# Fitting a minibinder to the sheet of CyaY

The surface this binder covers is a sheet of strands with adjoining loops, where hydrophobic side chains lie among polar ones. It belongs to the iron-sulfur cluster assembly protein CyaY of Verminephrobacter eiseniae, and the binder is a helical protein of 79 residues. All structures and binding changes here are computed, not measured.

Target sequence: MTDLEFMDHAEKLLLAVERSCDRINETTDADLDSQRSGGMLTLVFPNRSQIVINLQKPLHEVWMAARSGGYHYRFDGHAWQDSKGAGEFFACLGRDATVQSGRPLQFAA

Starting binder: SFKEKQRVKKALKEFKKRAEKTKDPDKLMSASVEIISKVGFDKELKEMLKKVLKELKVVYKGNPELIRVFNFFLAAASN

This is the structural model for those sequences.
């Protein structure tokens, strides 16, 4: 995978997270705050906890840091998978966001 | 509150001590998410955290995996 191909897939991932946050805020009172700076996206929950997502272009990885730990995702041609088997990115994000927000939240590509 | 801010300053010192002895990037990422959440949006605490992260980059000069972790949180703390 080239750097250009990585960035194309990774930007789509970040946009999908932002769209999921918008949908959640439009259809519920969850009140998620998403803050984007270049390749970094920070989710802030009403209890002030955070999930940080950032692109690691030299590694072709997407990193996610949540209260549960740190995760490193690689694109396999269909989905972003954690290198240590914790699962698919959007499923993992949904699980951690659910714990940190105290309500069920789902994220999708 | 003043007491909460003092507790976070103490947690920053403990974070630095732990990070200086911990070479596990996953544990450092988890610890860093916790401390950045406690720091919140307080300007003084954010500056203290950024200083600690910069010092850790010096301690771990030559370890690119740990440098990437610290740069990740330096970027987060700068926003």
């Amino acid at each position: 995978m080239t750097d250009l191909e990585f960035m194309d897939h990774a930007e789509k991932l970040l946009l999908a997270v932002e769209r999921s946050c918008d949908r959640i805020n439009e259809t519920t009172d969850a009140d998620l705050d998403s803050q984007r700076s270049g390749g970094m996206l920070t989710l802030v929950f009403p209890n002030r906890s955070q999930i940080v997502i950032n692109l690691q272009k030299p590694l072709h990885e997407v990193w996610m840091a949540a209260r549960s730990g740190g995760y490193h995702y690689r694109f396999d041609g269909h989905a972003w998978q954690d290198s240590k088997g914790a699962g698919e990115f959007f499923a993992c994000l949904g699980r951690d966001a659910t714990v940190q927000s105290g309500r069920p939240l789902q994220f999708a590509a | 509150s003043f007491k909460e801010k003092q507790r976070v300053k103490k947690a920053l010192k403990e974070f630095k001590k732990r990070a200086e002895k911990t070479k596990d990037p996953d544990k450092l990422m988890s610890a860093s998410v916790e401390i950045i959440s406690k720091v919140g949006f307080d300007k003084e605490l954010k500056e203290m955290l950024k200083k600690v992260l910069k010092e850790l980059k010096v301690v771990y000069k030559g370890n690119p995996e740990l440098i990437r972790v610290f740069n990740f949180f330096l970027a987060a703390a700068s926003n």

Initially, helices 2 and 4 set the binder's Met29, Val33, Phe72 and Phe73 around target Ala65. Every edit is to the binder, and each variant is built on and compared with the running best.

## Val69Met/Asn79Tyr

Q: Val69 in helix 4 grazes target Trp63, and the terminal Asn79 grazes target Ser37 and Met40. What do larger side chains do?

A: Computed binding goes down, so the starting design stays. Tyr79 lies against target Gln35, Thr42 and Val44 and hydrogen-bonds to Gln50. However, binder Arg68 stops packing against target Leu59 and Trp63, which may outweigh that gain.

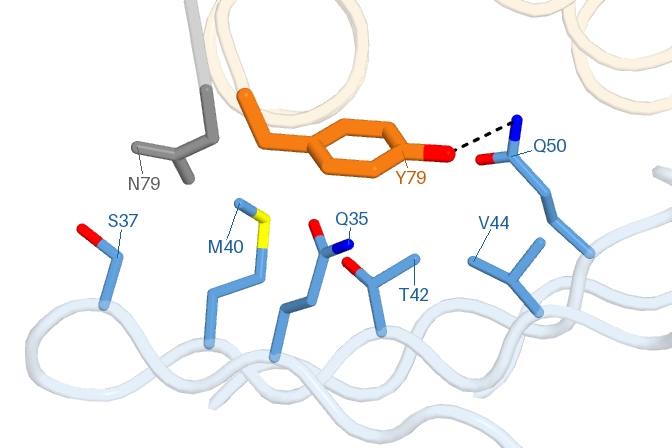
Asn79Tyr near target Gln35, Thr42 and Gln50, with the old side chain gray, the new orange and target residues blue. Each close-up shows one of several predicted models, with close polar atoms joined by dashes; the description keeps to bonds found in a majority of the models.

## Ile36Leu/Tyr60His

Q: Ile36 in helix 2 just reaches target Gln50, while Tyr60 in helix 3 has no lasting target contact. What follows from leucine and histidine?

A: The variant is predicted to bind more tightly and becomes the running best. Leu36 rests against target Gln50, perhaps because branching farther from the backbone fits better. His60 stays off the interface, though its contribution is not separated.

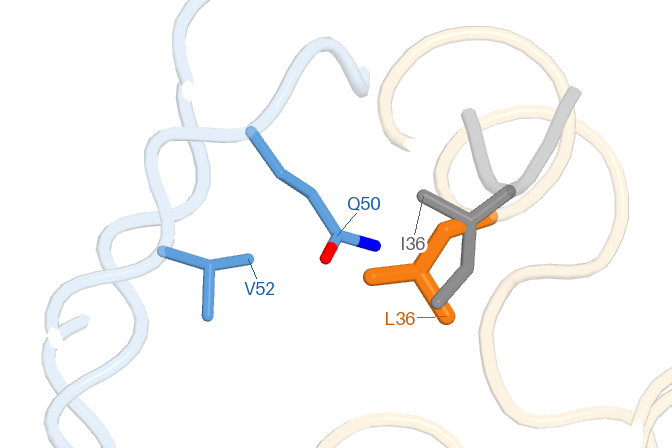
Ile36Leu beside target Gln50 and Val52.

## Met29Asn/Ala76Arg

Q: Met29 in helix 2 touches target Ala65 and Gly70, and Ala76 in helix 4 touches target Met40. What if both become polar?

A: Computed binding rises sharply, and both edits carry forward. Asn29 hydrogen-bonds to the target backbone at Ala66 and Gly69. Arg76 lies along target Met40 and Val52 and hydrogen-bonds to Gln50. Both plausibly help by pairing with exposed polar groups.

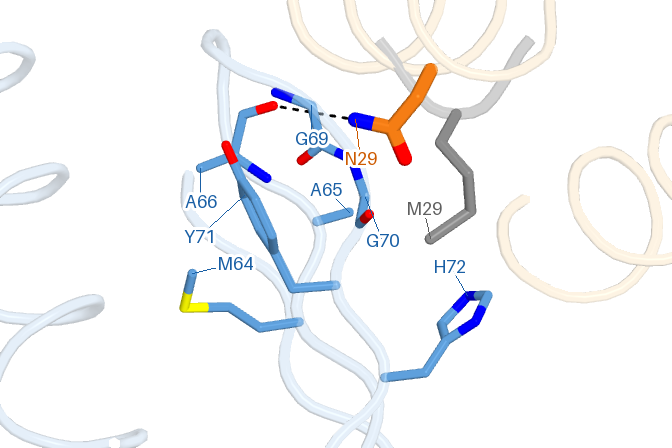
Met29Asn among target Ala65, Ala66, Gly69 and Gly70.

## Gln6Met/Asn29Met/Ser30Ala/Ala75Gln

Q: Asn29 bonds to the target backbone, as does Ser30, at target Arg67. Ala75 brushes target Met40 and Asn54, and Gln6 is off the interface. What happens when all four change?

A: The design is predicted to bind more weakly and is set aside. Gln75 gains a hydrogen bond to target Asn54, apparently too little to replace those lost at binder positions 29 and 30.

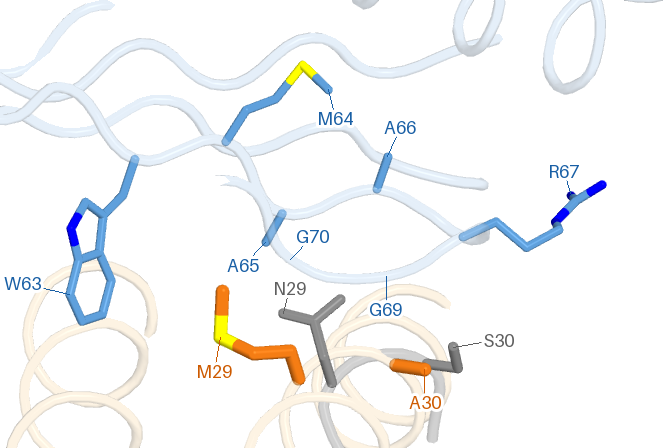
Asn29Met/Ser30Ala near target Ala66, Arg67 and Gly69.

## Glu34Trp/Asn79Glu

Q: Glu34 in helix 2 skims target Arg67, and Asn79 hydrogen-bonds to target Ser37. How do tryptophan and glutamate fare?

A: Computed binding falls steeply, and neither edit is kept. The binder cannot be placed reliably, so contacts offer no explanation.

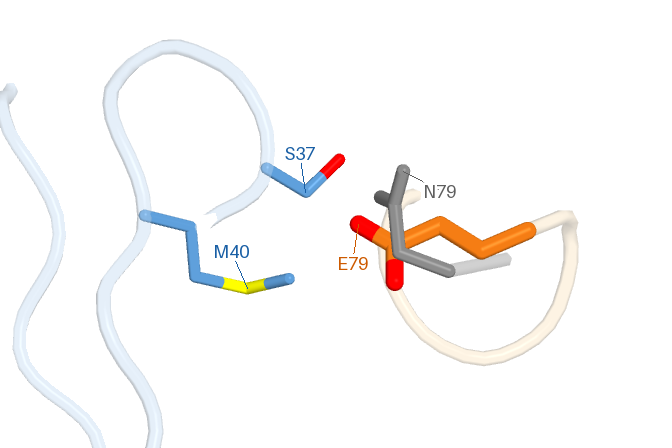
Asn79Glu beside target Ser37 and Met40.

## Asn29Met/Ser30Ala

Q: Asn29 and Ser30 bond to the backbone of target Ala66, Arg67 and Gly69. What does changing only this pair do?

A: Predicted binding weakens, leaving the running best unchanged. Met29 touches target Trp63, Ala65 and Gly70, while Ala30 makes no steady contact. The lost hydrogen bonds seem worth more here than the added hydrophobic surface.

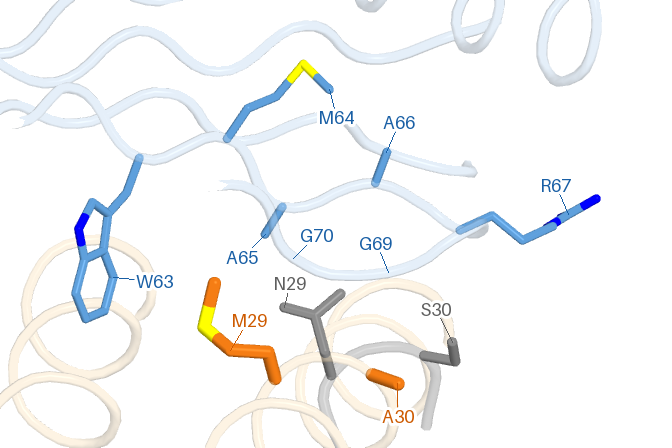
Asn29Met/Ser30Ala with target Trp63, Ala65 and Arg67.

## Asp26Leu/Asn29Ala/Leu36Arg/Phe41Ser

Q: Asp26 and Asn29 bond to the target backbone around Gly70, and Leu36's backbone bonds to target Gln50. Phe41, in a binder loop, covers target Gln35, Thr42 and Val44. What comes of replacing them?

A: This variant is predicted to bind much more weakly and is dropped. No dependable pose emerges. Removing polar anchors and an aromatic ring together may be responsible.

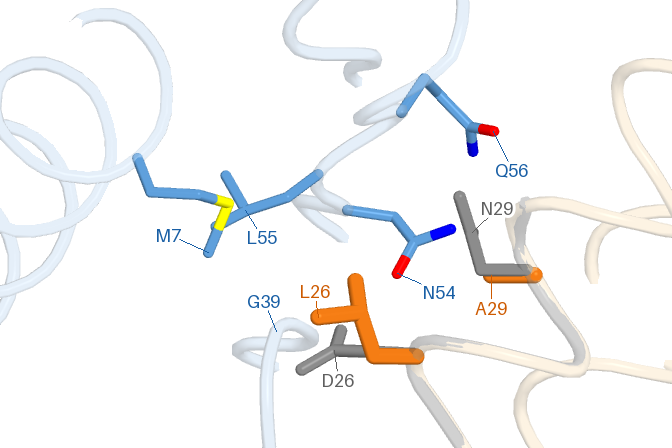
Asp26Leu/Asn29Ala, with the old binder overlaid on the new pose, near target Asn54, Leu55 and Gln56.

## Asn29Met/Ser30Pro/Phe41Lys/Arg76Ile

Q: Asn29 and Ser30 hold the target backbone, Phe41 covers the sheet, and Arg76 bonds to target Gln50. How does this combination behave?

A: Computed binding drops a long way, so the edits are discarded. The pose shifts, Lys41 loses steady contact, and Ile76 touches target Val52 without a hydrogen bond. Pro30 meets target Gly69 but may strain its own helix.

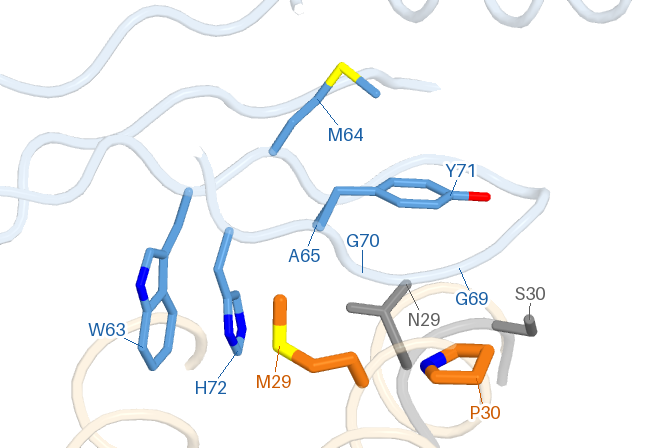
Asn29Met/Ser30Pro near target Trp63, Gly69 and Gly70.

## Asn29Met/Ser30Ala/Ser37Gly/Phe72Met

Q: Besides the backbone-bonding pair, this changes Ser37, which grazes target Arg48, Ser49 and Gln50, and Phe72, which covers target Val52, Asn54, Trp63 and Ala65. What is the net effect?

A: The variant is predicted to bind more tightly and takes over as the running best. Met72 keeps target Val52 and Asn54, Ala30 meets target Gly69, and binder Asp26 gains hydrogen bonds to target His72 and, backbone to backbone, Gly70. Since Asn29Met/Ser30Ala alone is unfavorable, Ser37Gly, Phe72Met or both make the difference, perhaps because less bulk lets the helices settle.

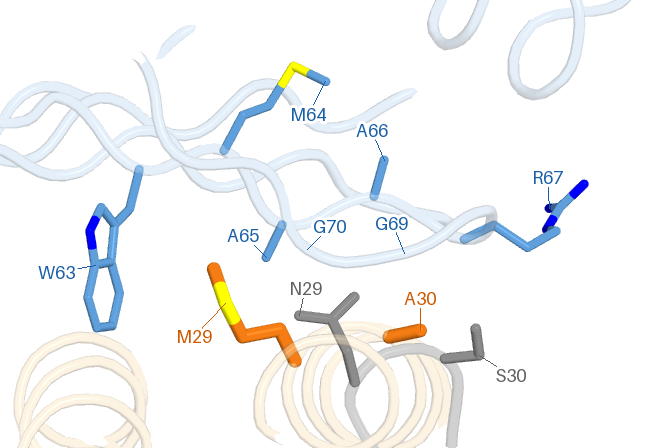
Asn29Met/Ser30Ala beside target Trp63, Gly69 and Gly70.

## Gly37Thr/Arg68Trp

Q: Gly37 lightly meets target Arg48 and Gln50. Arg68 in helix 4 bonds to target Gln56 and leans on Leu59 and Trp63. What does added bulk do?

A: Computed binding declines, and the running best stands. Thr37 contacts target Arg48 and Ser49, while Trp68 contacts target Gln56, Pro58 and Trp63 without the hydrogen bond. Binder Val33 and Val69 lose contacts, suggesting disturbed seating.

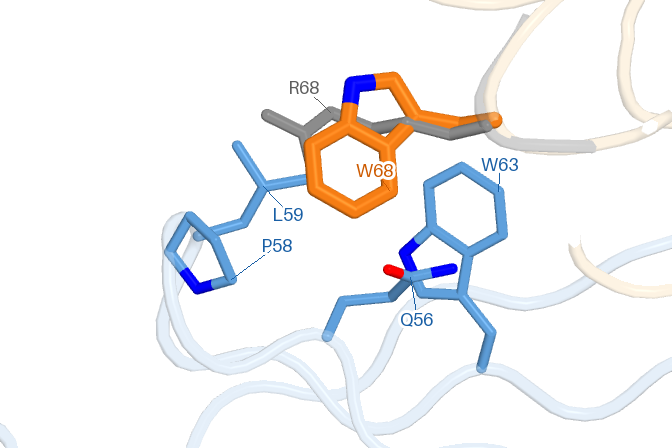
Arg68Trp among target Gln56, Pro58, Leu59 and Trp63.

## Met29Tyr/Leu36Tyr/Arg76Ser/Asn79Leu

Q: Met29 rests on target Trp63, Leu36 rests on target Gln50, and Asn79 brushes target Ser37. Arg76 now bonds to target Gln35, Thr42 and Gln50. Where do these replacements lead?

A: Predicted binding is far weaker, and none is retained. The pose is uncertain, but the tyrosines might crowd the interface, and serine lacks arginine's reach.

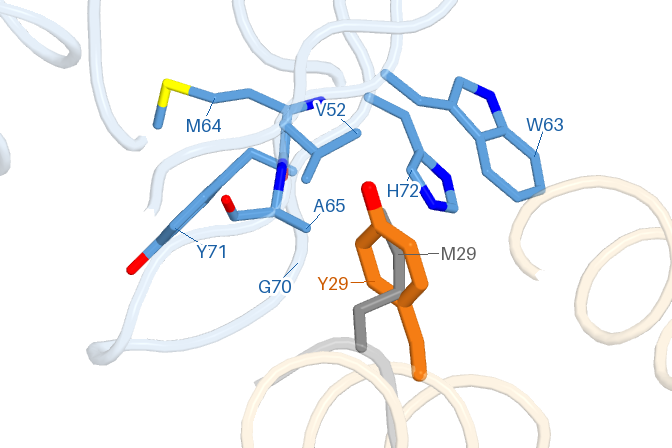
Met29Tyr near target Trp63, Ala65 and Gly70.

## Arg68Val/Asn79Ser

Q: Arg68 spans target Gln56, Leu59 and Trp63, while Asn79 hardly reaches target Ser37. What if both shrink?

A: Computed binding is essentially unchanged, and the running best stays. Val68 still touches target Trp63, and Ser79 remains peripheral, so the hydrogen bond to target Gln56 looks dispensable.

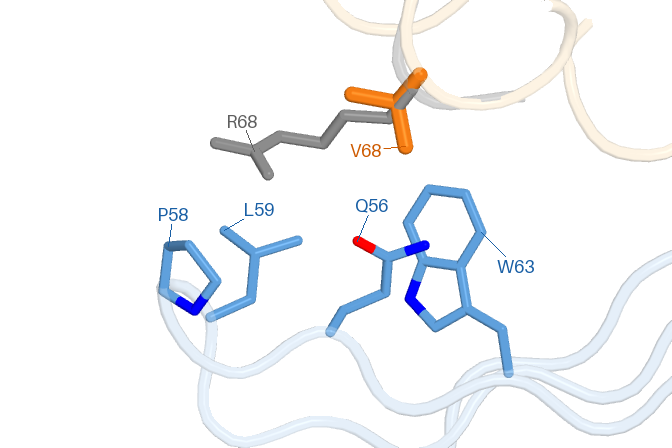
Arg68Val beside target Gln56, Leu59 and Trp63.

## Arg7Lys/Lys51Glu/Phe70Leu/Arg76Leu

Q: Of these four binder residues, only Arg76 steadily contacts the target, bonding to its Gln35, Thr42 and Gln50. How does the design respond?

A: It is predicted to bind more weakly and is not kept. Leu76 packs against target Met40 and Val52, but its side chain cannot hydrogen-bond. That is the likeliest cause, although the other edits could affect the fold.

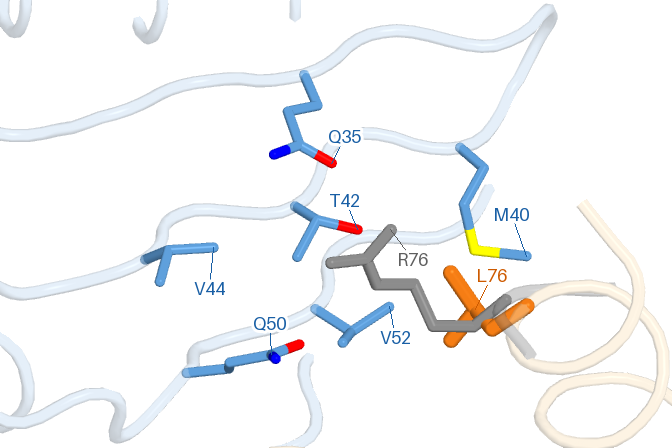
Arg76Leu among target Gln35, Met40, Thr42 and Gln50.

## Met29His/Glu65Ala

Q: Met29 lies across target Trp63, Ala65 and Gly70, and Glu65 in helix 4 skims target Trp63 and His72. What do histidine and alanine bring?

A: Computed binding goes down greatly, so both are dropped. No trustworthy pose shows why, though a rigid ring may fit position 29 less well than methionine or asparagine.

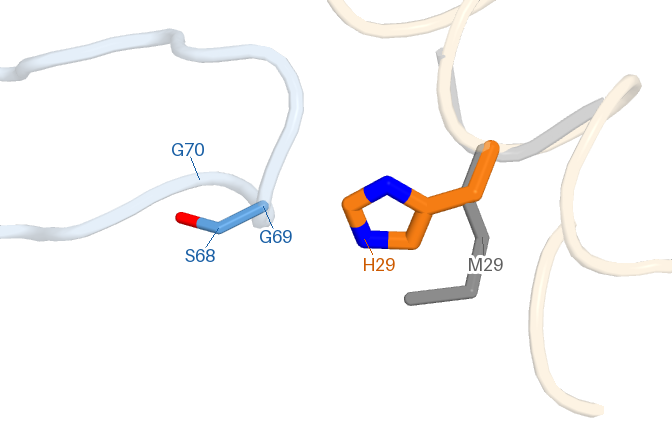
Met29His, with the old binder overlaid on the new pose, near target Ser68, Gly69 and Gly70.

## Asp26Phe/Arg68Tyr/Met72Ala/Arg76Leu

Q: Asp26 engages target Gly70, His72 and Lys84. Along helix 4, Arg68, Met72 and Arg76 meet target Trp63, Val52 and Gln50, respectively. What results from exchanging all four?

A: The variant is predicted to bind far more weakly and is left behind. Its placement is unresolved. Losing a salt bridge, hydrogen bonds and packing together could explain the fall.

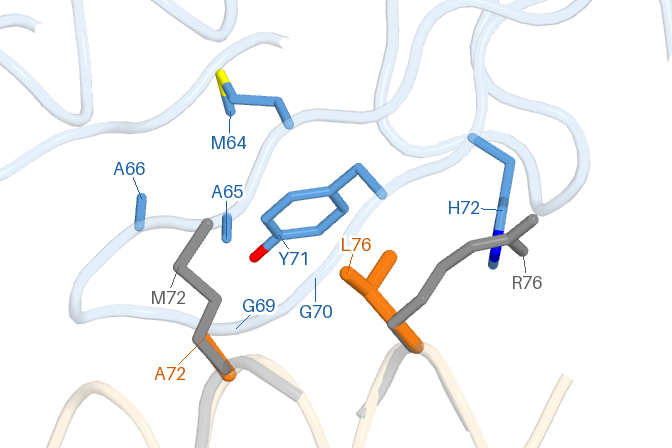
Met72Ala/Arg76Leu, with the old binder overlaid on the new pose, near target Ala65, Gly70 and His72.

## Gly37Thr/Arg76Gln

Q: Gly37 sits near target Arg48, and Arg76 links target Gln35, Thr42 and Gln50. How do two neutral polar residues compare?

A: Computed binding goes down, and neither carries forward. Thr37 presses on target Arg48, and Gln76 hydrogen-bonds only to target Thr42. Binder Val33 and Val69 lose contacts, as in the other Gly37Thr variant, so threonine may share the responsibility.

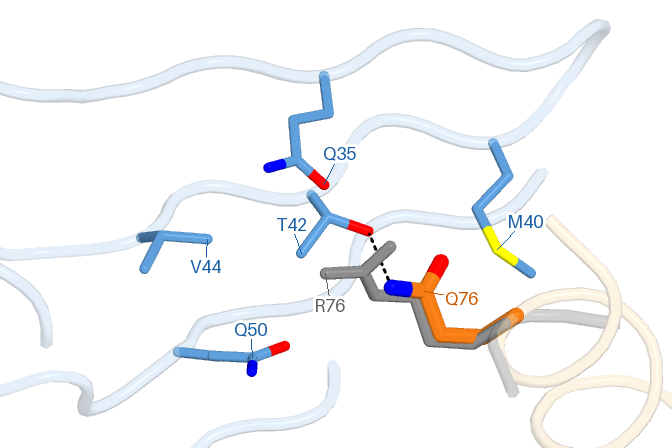
Arg76Gln beside target Gln35, Thr42 and Gln50.

## What CyaY wants from a binder

The overall best differs from the start by Ser30Ala/Ile36Leu/Ser37Gly/Tyr60His/Phe72Met/Ala76Arg. It is predicted to bind far more tightly than the start, with a confidently modelled interface.

Final binder: SFKEKQRVKKALKEFKKRAEKTKDPDKLMAASVEILGKVGFDKELKEMLKKVLKELKVVHKGNPELIRVFNMFLARASN

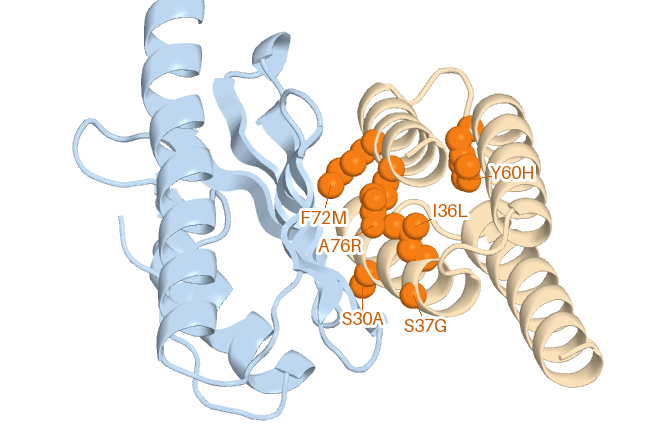
The final complex, with the target pale blue, the binder pale orange and side chains that differ from the start as orange spheres.

The predictions favor a hydrophobic center, with binder Met29, Val33, Val69, Met72 and Phe73 covering target Val52, Trp63 and Ala65, and Leu36 against target Gln50. Asn29 with Ser30 offers a polar alternative, preferred while the binder has Ser37 and Phe72.

Around that center, they favor charged anchors: Asp26 for target His72 and Lys84, Glu34 for target Arg67, and a long hydrogen-bond donor, Arg76, for target Gln35, Thr42 and Gln50. Binder position 68 appears to tolerate a smaller hydrophobic side chain.

They disfavor rings at binder position 29, proline at 30, threonine in place of Gly37 and shorter replacements for Arg76, although each of these cautions rests on variants with several edits.